The surface this binder covered was made of helices, with a run of glutamates through the middle and lysines, an arginine and exposed tyrosines to either side. It belonged to an HTH marR-type domain-containing protein from Aliarcobacter, and the binder was an antibody Fv.

Target sequence: METKKISICHCTNMRQISRKITNIYDEFLKPSNLNVTQYSLLSNLKRVQPIKMNDFSKVVKLDRTTLVRNLKPLINLSLIEIKSIDKSKAQLLELSQKGIELQNEGYKYWQKAQEYIEQTINHAELEIFYTIVKKMESLEIPKERN

Starting design: VH: QVQLQESGPGLVKPSETLSLTCTVSGFLSLYFPYHWVRQAPGKGLEWLGVIDDYEVTDYNTPFTSRLTISVDTSKNQFSLKLSSVTAADTAVYYCARQFSTGIDHWGQGTLVTVSS VL: EIVLTQSPDFQSVTPKEKVTITCRASQSNDGSAHWYQQKPDQSPKLLIKHTSTLFSGIPSRFSGSGSGTDFTLTINSLEAEDAATYYCQQQDGEHSTFGQGTKLEIK

Predicted structure:
């Protein structure tokens, strides 16, 4: 019965919205057996592959430890491959054929999620939201107080 | 309040390189994929290619050997170079912004004529 | 490579009539179609996103439908200002393809 009221705390609101949107996208992606985090990793890797681990962490804006942890299930399912280059000791990340196929399937469900959001939140509102996201991404942890 | 403006020479000689720049202004200028699309006189829209904020490009197949799309983030500009042009490359060239999916903003277009 | 074929290429239409434009993909990519309107000497503008979602500021007489390989743009009760060329588009990620266009003129 009780709907959650909007908090006066900006951080609380963003955390609650983040969880809500994640659950919505996870629900749309269920037929592909991916959650939105996994879909995002496959989708970004498809765009930038072949790529080194450290460079991929910059693309997806995750520290290396978090990225390795998130990639492990996808490697174990043979969706992502690690390939070595003879002249370099670096290892490259790349989608397997199975990974390409699953990302292609997930893309259509991701599109439905995008459409659902855009039917509820109009274009002008989304433009404002992206402006807010940009401003928040530019925030830095303030220097120590005196 | 994104604005897109194409610029470059209106006349290019055959066998030379067509070079255009799109200046992107407004907030969020290079956070979205940007496309080049052309339209020959009296003809339909022809997609040329795209560049995203990771500088990853994808080109329409007939153009892969002649087309280069690049970005200069310091100037909020992205560029098109099409080498070895012929009269068939005479067209209005548009730059365009992708928003999620689909193109929500188009430049006004610039006519490039390939002629001796 | 996916080719989008629109039908008809050209149609002369009477005001207040219903107009239907079709877009057929050469193979299914399970994607949505987007629709654009281009008036003479103007840039294209977005009409319909995601097959059926009306873009902001577009009159409700425009609608879209379809799935798989077949997509339709409908103009209910055509108005004189709707004389233009209409394009469908699909994207696979960022890779894009346009239909050849459908020109509508007023009788």
């Amino acid at each position: 019965m009780e709907t959650k009221k909007i908090s006066i705390c900006h951080c609380t609101n963003m955390r609650q919205i983040s969880r809500k949107i994640t659950n919505i996208y996870d629900e749309f992606l269920k037929p592909s057996n991916l959650n939105v985090t996994q879909y995002s990793l496959l989708s970004n890797l498809k765009r930038v592959q072949p790529i080194k681990m450290n460079d991929f962490s910059k693309v997806v804006k995750l520290d290396r430890t978090t990225l390795v942890r998130n990639l492990k299930p996808l490697i174990n399912l043979s969706l992502i491959e690690i390939k070595s280059i003879d002249k370099s000791k670096a290892q490259l990340l790349e989608l397997s054929q199975k990974g390409i196929e699953l990302q292609n399937e997930g893309y259509k469900y991701w599109q439905k999620a995008q459409e659902y959001i855009e039917q509820t939140i109009n274009h002008a509102e989304l433009e404002i939201f992206y402006t807010i996201v940009k401003k928040m991404e530019s925030l830095e942890i303030p220097k120590e107080r005196n | 309040q994104v604005q897109l403006q194409e610029s470059g020479p209106g006349l290019v000689k055959p066998s030379e390189t067509l070079s255009l720049t799109c200046t992107v202004s407004g907030f969020l200028s290079l956070y979205f994929p940007y496309h080049w699309v052309r339209q020959a006189p009296g003809k339909g829209l022809e997609w040329l290619g795209v560049i995203d904020d990771y500088e990853v490009t994808d080109y329409n197949t007939p153009f892969t050997s002649r087309l280069t799309i690049s970005v200069d983030t310091s100037k909020n500009q992205f560029s098109l170079k099409l080498s070895s042009v012929t009269a068939a490359d005479t067209a209005v060239y548009y730059c365009a912004r992708q928003f999620s999916t689909g193109i929500d903003h188009w430049g006004q277009g610039t006519l490039v004529t390939v002629s001796s | 490579e996916i080719v989008l074929t629109q039908s008809p290429d050209f149609q002369s239409v009477t005001p207040k009539e219903k107009v239907t434009i079709t877009c057929r993909a050469s193979q299914s990519n399970d994607g949505s179609a987007h629709w654009y309107q281009q008036k003479p000497d103007q840039s294209p503008k977005l009409l319909i996103k995601h097959t059926s979602t009306l873009f902001s500021g577009i009159p409700s007489r425009f609608s879209g439908s379809g799935s798989g390989t077949d997509f339709t743009l409908t103009i209910n009760s055509l108005e004189a200002e709707d004389a233009a060329t209409y394009y469908c588009q699909q994207q696979d990620g960022e890779h894009s393809t346009f239909g050849q266009g459908t020109k509508l003129e007023i009788k």

Every structure and outcome here came from comparing computer predictions, and nothing was measured. Binder residues carry a VH or VL label, and unlabelled ones are the target's. Numbering runs sequentially along each chain and follows no antibody scheme.

The first swap was VL H50→R, in CDR-L2, where the histidine lay against E115 and E118 and hydrogen-bonded to E118. The variant showed reduced predicted binding and was dropped. It could not be placed reliably on the target, so its contacts were unknown. Arginine's charge suits glutamates, which suggests that the compact ring's fit mattered more.

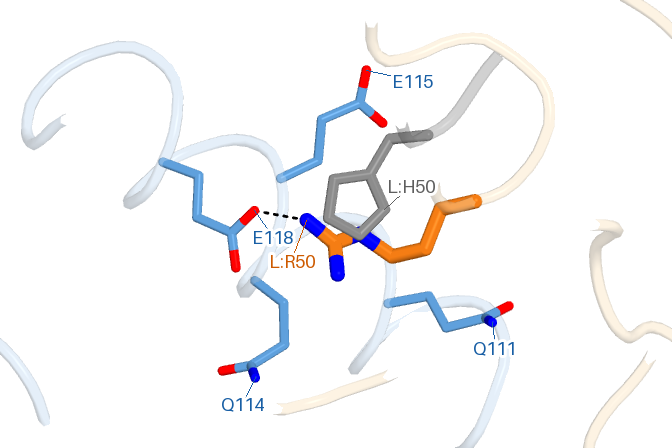
VL H50→R near Q111, Q114, E115 and E118, with the old side chain in gray, the new one in orange and target residues in blue. Throughout, dashed lines are the polar contacts of just the one model drawn; the description keeps to bonds found in a majority of the models.

VH S100→Q changed a CDR-H3 serine that hydrogen-bonded to Q114 and E118. Predicted binding was far lower than for the start, and no trustworthy pose emerged. Glutamine can also form hydrogen bonds, but it was probably too long for the space.

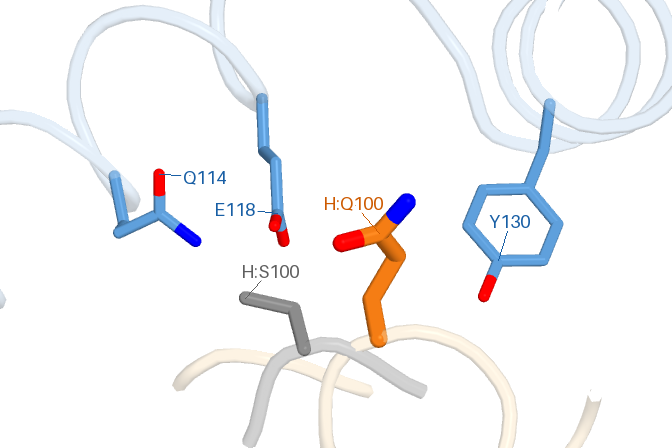
VH S100→Q with Q114, E118 and Y130.

VH V56→L/VL F55→L replaced a CDR-H2 valine resting on R47 and a CDR-L2 phenylalanine resting on H123. The modelled interaction suffered badly, leaving the start as the best design so far. The pose was uncertain, and neither swap could be blamed separately.

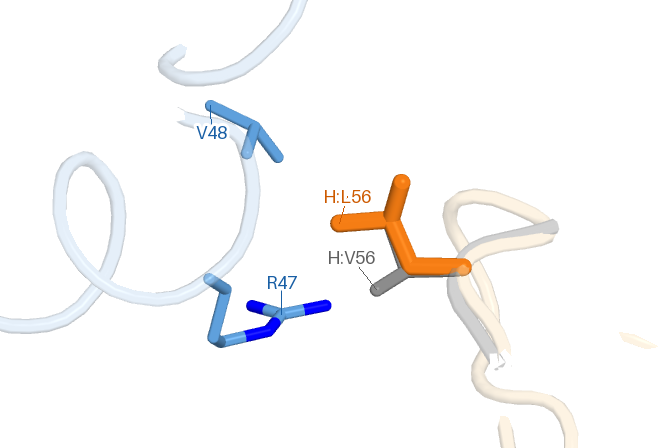
VH V56→L near R47 and V48, with the variant laid onto the earlier design's pose.

VH Y54→L, in CDR-H2, removed a tyrosine that leaned on V59 and hydrogen-bonded to its backbone. The predicted association seemed to improve, and this became the best design so far. The leucine touched both V59 and R47, while R47 traded its salt bridge with VL E94 for one with VH D53. A smaller hydrophobic side chain may have let the loop settle around the arginine.

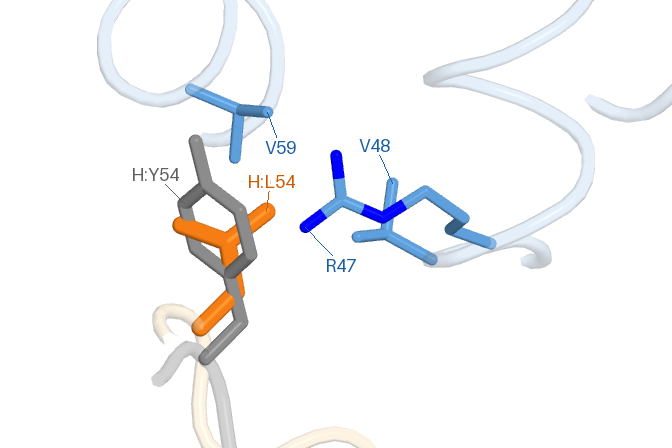
VH Y54→L beside R47, V48 and V59.

On that background came VH Y31→D/VH R97→K. The CDR-H1 tyrosine lay against K134 and hydrogen-bonded to E137, and the CDR-H3 arginine formed a salt bridge with E127. The variant showed reduced computed binding and was set aside. The aspartate met Y130 and paired with K134, but the lysine hardly reached E127. The new salt bridge apparently did not cover the losses, though either swap could have been responsible.

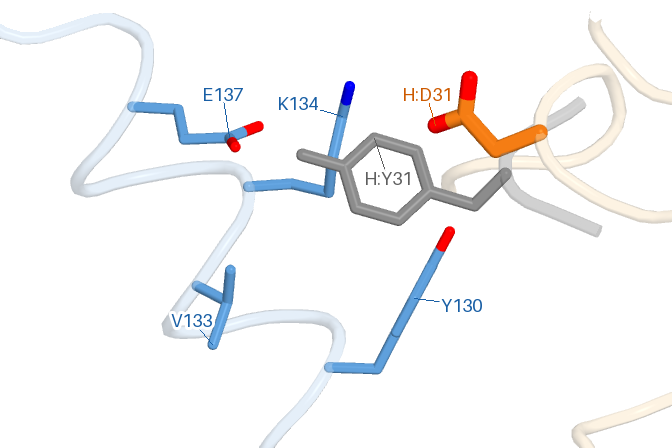
VH Y31→D among Y130, V133, K134 and E137.

VL T53→M replaced a CDR-L2 threonine that hydrogen-bonded to E115. Predicted binding was higher, and the swap joined VH Y54→L in the best design so far. The methionine gave up the hydrogen bond and lay along E118 and Q119. Even polar side chains have nonpolar stems, and a long, flexible methionine probably covered them well.

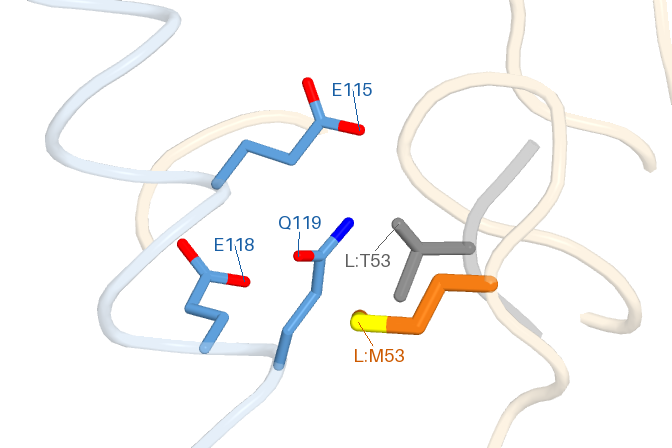
VL T53→M with E115, E118 and Q119.

VL G93→D added a side chain to a CDR-L3 glycine whose backbone hydrogen-bonded to Y107. The modelled interaction was essentially unaffected, so the glycine stayed. The aspartate rested on Y107 without that bond. Elsewhere, VH V56 gained contact with R47 and VH L54 lost it with V59, and these changes may have cancelled out.

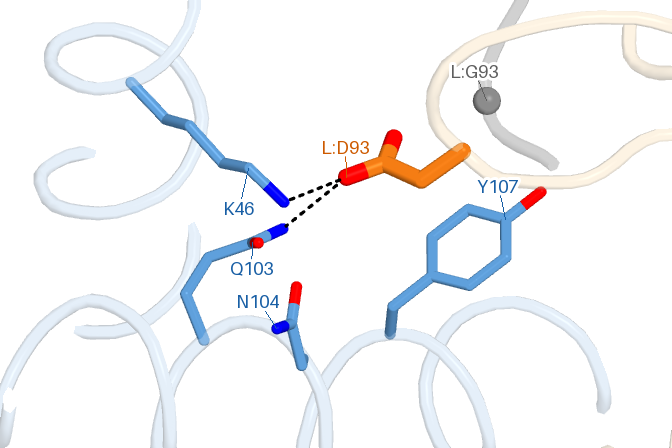
VL G93→D near K46, Q103, N104 and Y107.

VH R97→N put a short, neutral amide in place of the arginine paired with E127. The predicted association seemed to deteriorate sharply, and the arginine was kept. The asparagine made no lasting contact, and CDR-H1 rearranged its contacts too, with VH F32 leaving Y130 and VH Y31 losing its bond to E137. Along with the earlier lysine's weak contact, this suggested that E127 called for arginine's reach and shape as well as its charge.

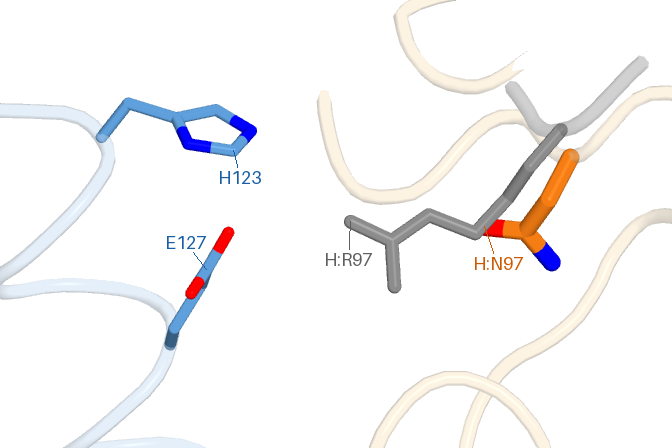
VH R97→N beside H123 and E127.

VH F99→L changed the CDR-H3 phenylalanine nestled among H123, L126, E127 and Y130. The variant showed reduced predicted binding and was not kept. Leucine touched the same residues, so the contacts alone did not explain the drop. The broader ring may have filled the space better in this design.

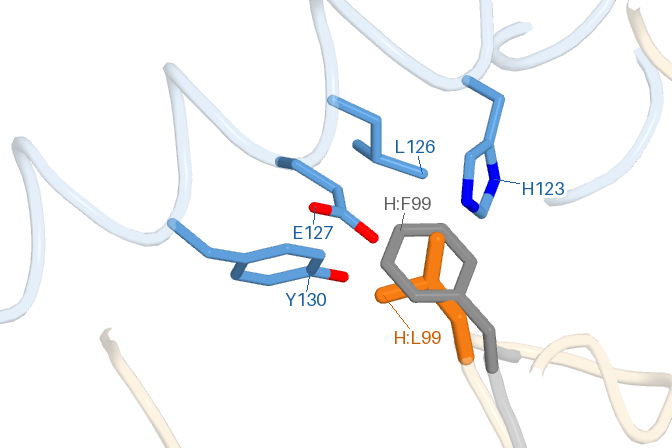
VH F99→L among H123, L126, E127 and Y130.

VL N29→P altered a CDR-L1 asparagine that only grazed K108. Computed binding was steady, and the swap was not adopted. The proline had no consistent contact with the target, so there was probably little to lose at this edge.

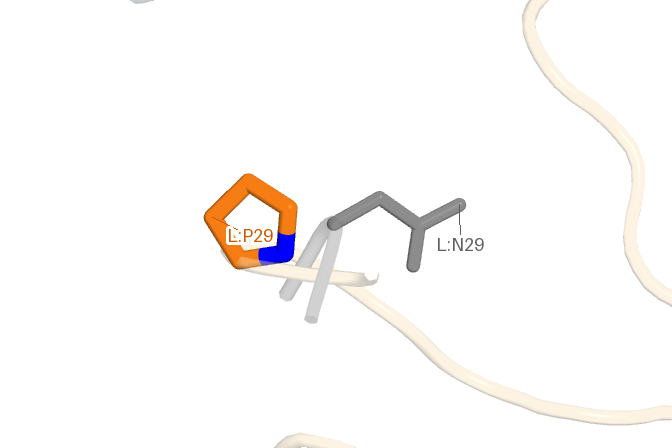
VL N29→P, with no target residue close enough to draw.

VH L28→V shortened a CDR-H1 leucine that sat against Y130 and K134. The predicted interaction was about the same, and the leucine remained. The valine kept neither contact, which suggests they were dispensable, perhaps because nearby aromatic residues covered the same patch.

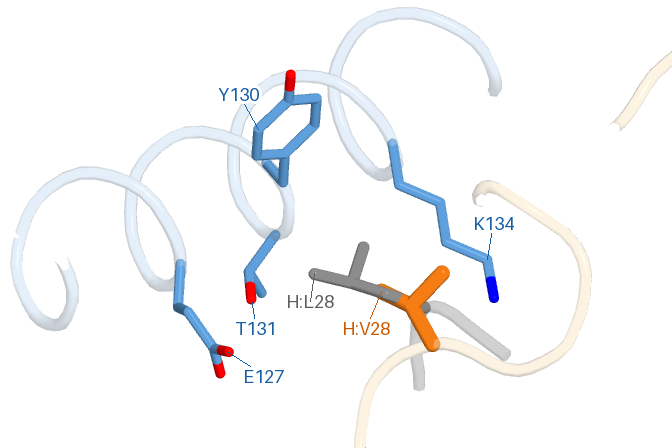
VH L28→V with E127, Y130, T131 and K134.

VL Q91→H replaced a CDR-L3 glutamine that just brushed Y107. The modelled association seemed to hold, and the best design so far was unchanged. The histidine hydrogen-bonded to Y107, but among other shifts VL D30 lost its salt bridge with K108, possibly offsetting the gain.

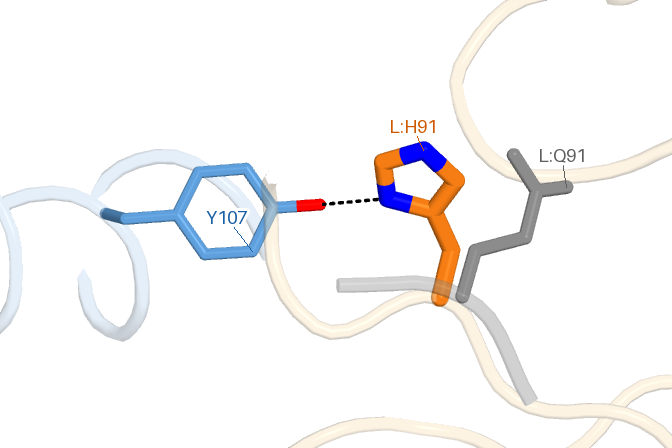
VL Q91→H beside Y107.

VH F99→L/VL D92→S again removed the ring between H123, L126, E127 and Y130, along with a CDR-L3 aspartate that scarcely met Y107. The variant showed reduced predicted binding and was dropped. The leucine kept only H123 and Y130, the serine stayed at the fringe of Y107, and VH S100 lost its bond to Q114. Since the leucine alone had already hurt this design, it was the likelier cause.

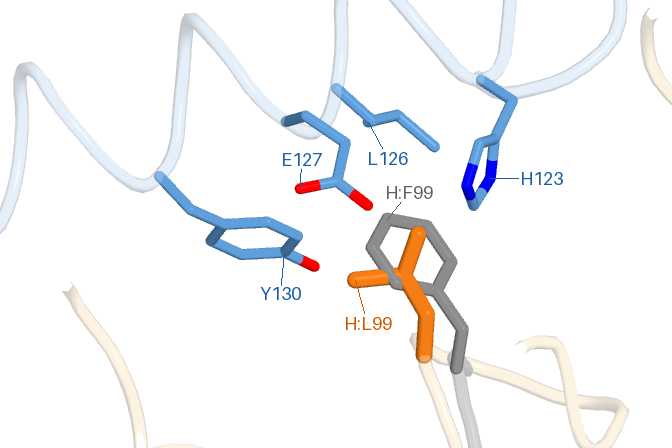
VH F99→L in the paired variant, with H123, L126, E127 and Y130.

VL G31→L/VL G93→N replaced two glycines: one in CDR-L1 that skimmed Q111, and the CDR-L3 one with the backbone bond to Y107. Predicted binding was higher, and both swaps entered the best design so far. The leucine covered Y107 and K108. The asparagine kept the backbone bond, lay against Y107 and hydrogen-bonded to Q103 and N104. Elsewhere, VH T101 came against W110 and Q111, and VH V56 against R47.

Unlike the aspartate tried earlier, asparagine has a side chain that can donate hydrogen bonds as well as accept them, which may suit these neighbouring amides. Neither swap was tried alone, however, so the credit belonged to the pair.

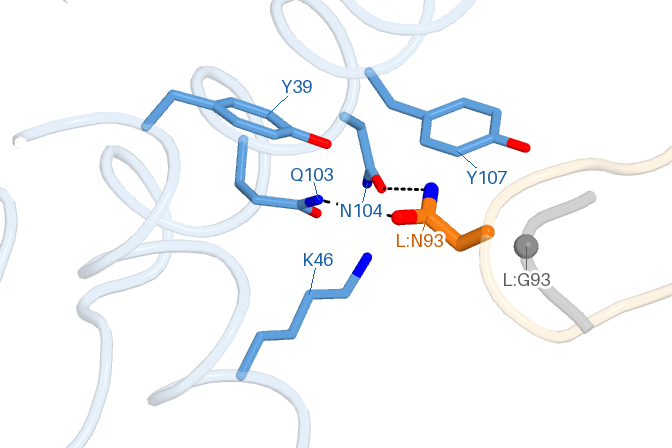
VL G93→N with Y39, K46, Q103, N104 and Y107.

VH T101→V/VL D92→F made two positions more hydrophobic: the CDR-H3 threonine now on W110 and Q111, and the CDR-L3 aspartate at the edge of Y107. The computed interaction was largely unaffected, and neither swap was kept. The valine held the threonine's contacts, while the phenylalanine reached N104 and Y107. The contacts did not reveal why the extra packing brought no gain.

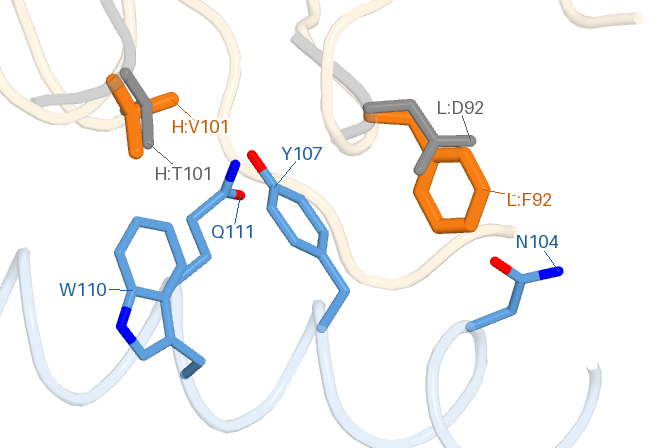
VH T101→V/VL D92→F near N104, Y107, W110 and Q111.

VH F99→L was then made in the updated design, where the ring touched H123, L126 and E127. The predicted association seemed to hold, though the phenylalanine was retained. The leucine met H123, L126 and Y130, while VH L28 gained T131 and VH T101 lost Q111. The ring's earlier advantage apparently depended on the rest of the interface.

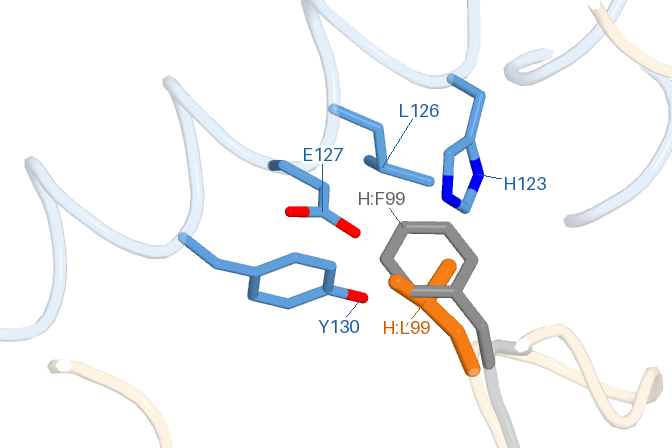
VH F99→L in the updated design, with H123, L126, E127 and Y130.

VH D53→H replaced a CDR-H2 aspartate that formed a salt bridge with R47. The variant showed roughly unchanged predicted binding and was not carried forward. The histidine made only glancing contact with R47, but VH D52 and VL E94 also paired with that arginine and probably made the aspartate expendable.

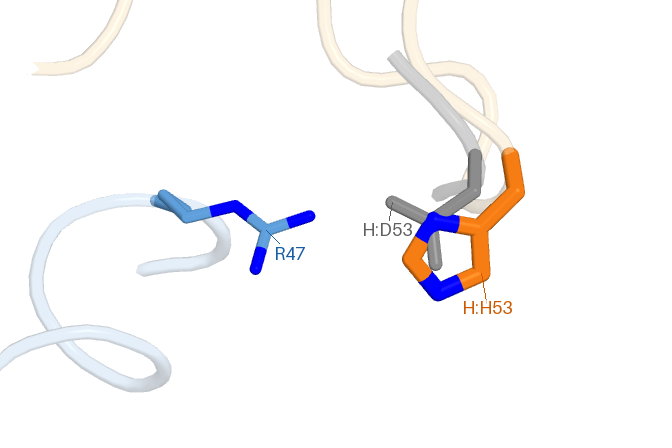
VH D53→H beside R47.

The best design overall carried VH Y54→L/VL G31→L/VL T53→M/VL G93→N. Its predicted binding was far better than the start's, and its interface was modelled with confidence.

Final design: VH: QVQLQESGPGLVKPSETLSLTCTVSGFLSLYFPYHWVRQAPGKGLEWLGVIDDLEVTDYNTPFTSRLTISVDTSKNQFSLKLSSVTAADTAVYYCARQFSTGIDHWGQGTLVTVSS VL: EIVLTQSPDFQSVTPKEKVTITCRASQSNDLSAHWYQQKPDQSPKLLIKHTSMLFSGIPSRFSGSGSGTDFTLTINSLEAEDAATYYCQQQDNEHSTFGQGTKLEIK

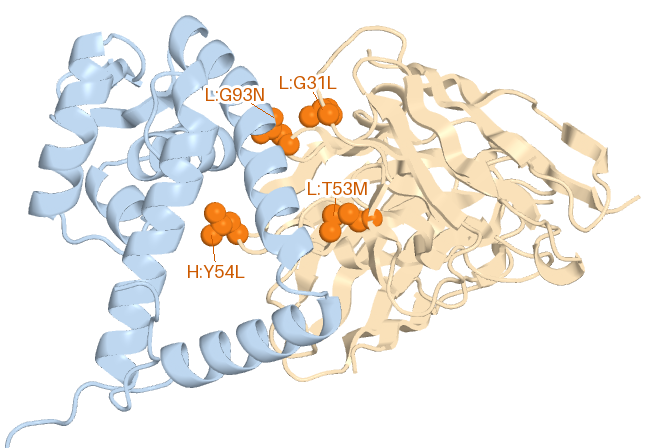
The whole final complex, with the target in pale blue, the binder in pale orange and the side chains that differ from the start as orange spheres.

At the centre of this surface, the predictions favored precisely sized partners for the glutamates: arginine at VH 97 for E127, a small serine at VH 100 for Q114 and E118, and histidine at VL 50 for E115 and E118. Phenylalanine at VH 99 was the safer choice against H123 and L126, although leucine matched it in one background.

Around that centre, they favored leucine at VH 54 against R47, with acidic residues nearby, and methionine at VL 53 along E118 and Q119. Leucine at VL 31 together with asparagine at VL 93 suited the patch around Y107.

The predictions argued against shortening VH R97, enlarging VH S100, trading VL H50 for arginine on the strength of charge alone, or putting leucine at both VH 56 and VL 55. VH 28, VH 53, VL 29 and VL 91 tolerated the swaps tried, and an added contact did not by itself mean better predicted binding.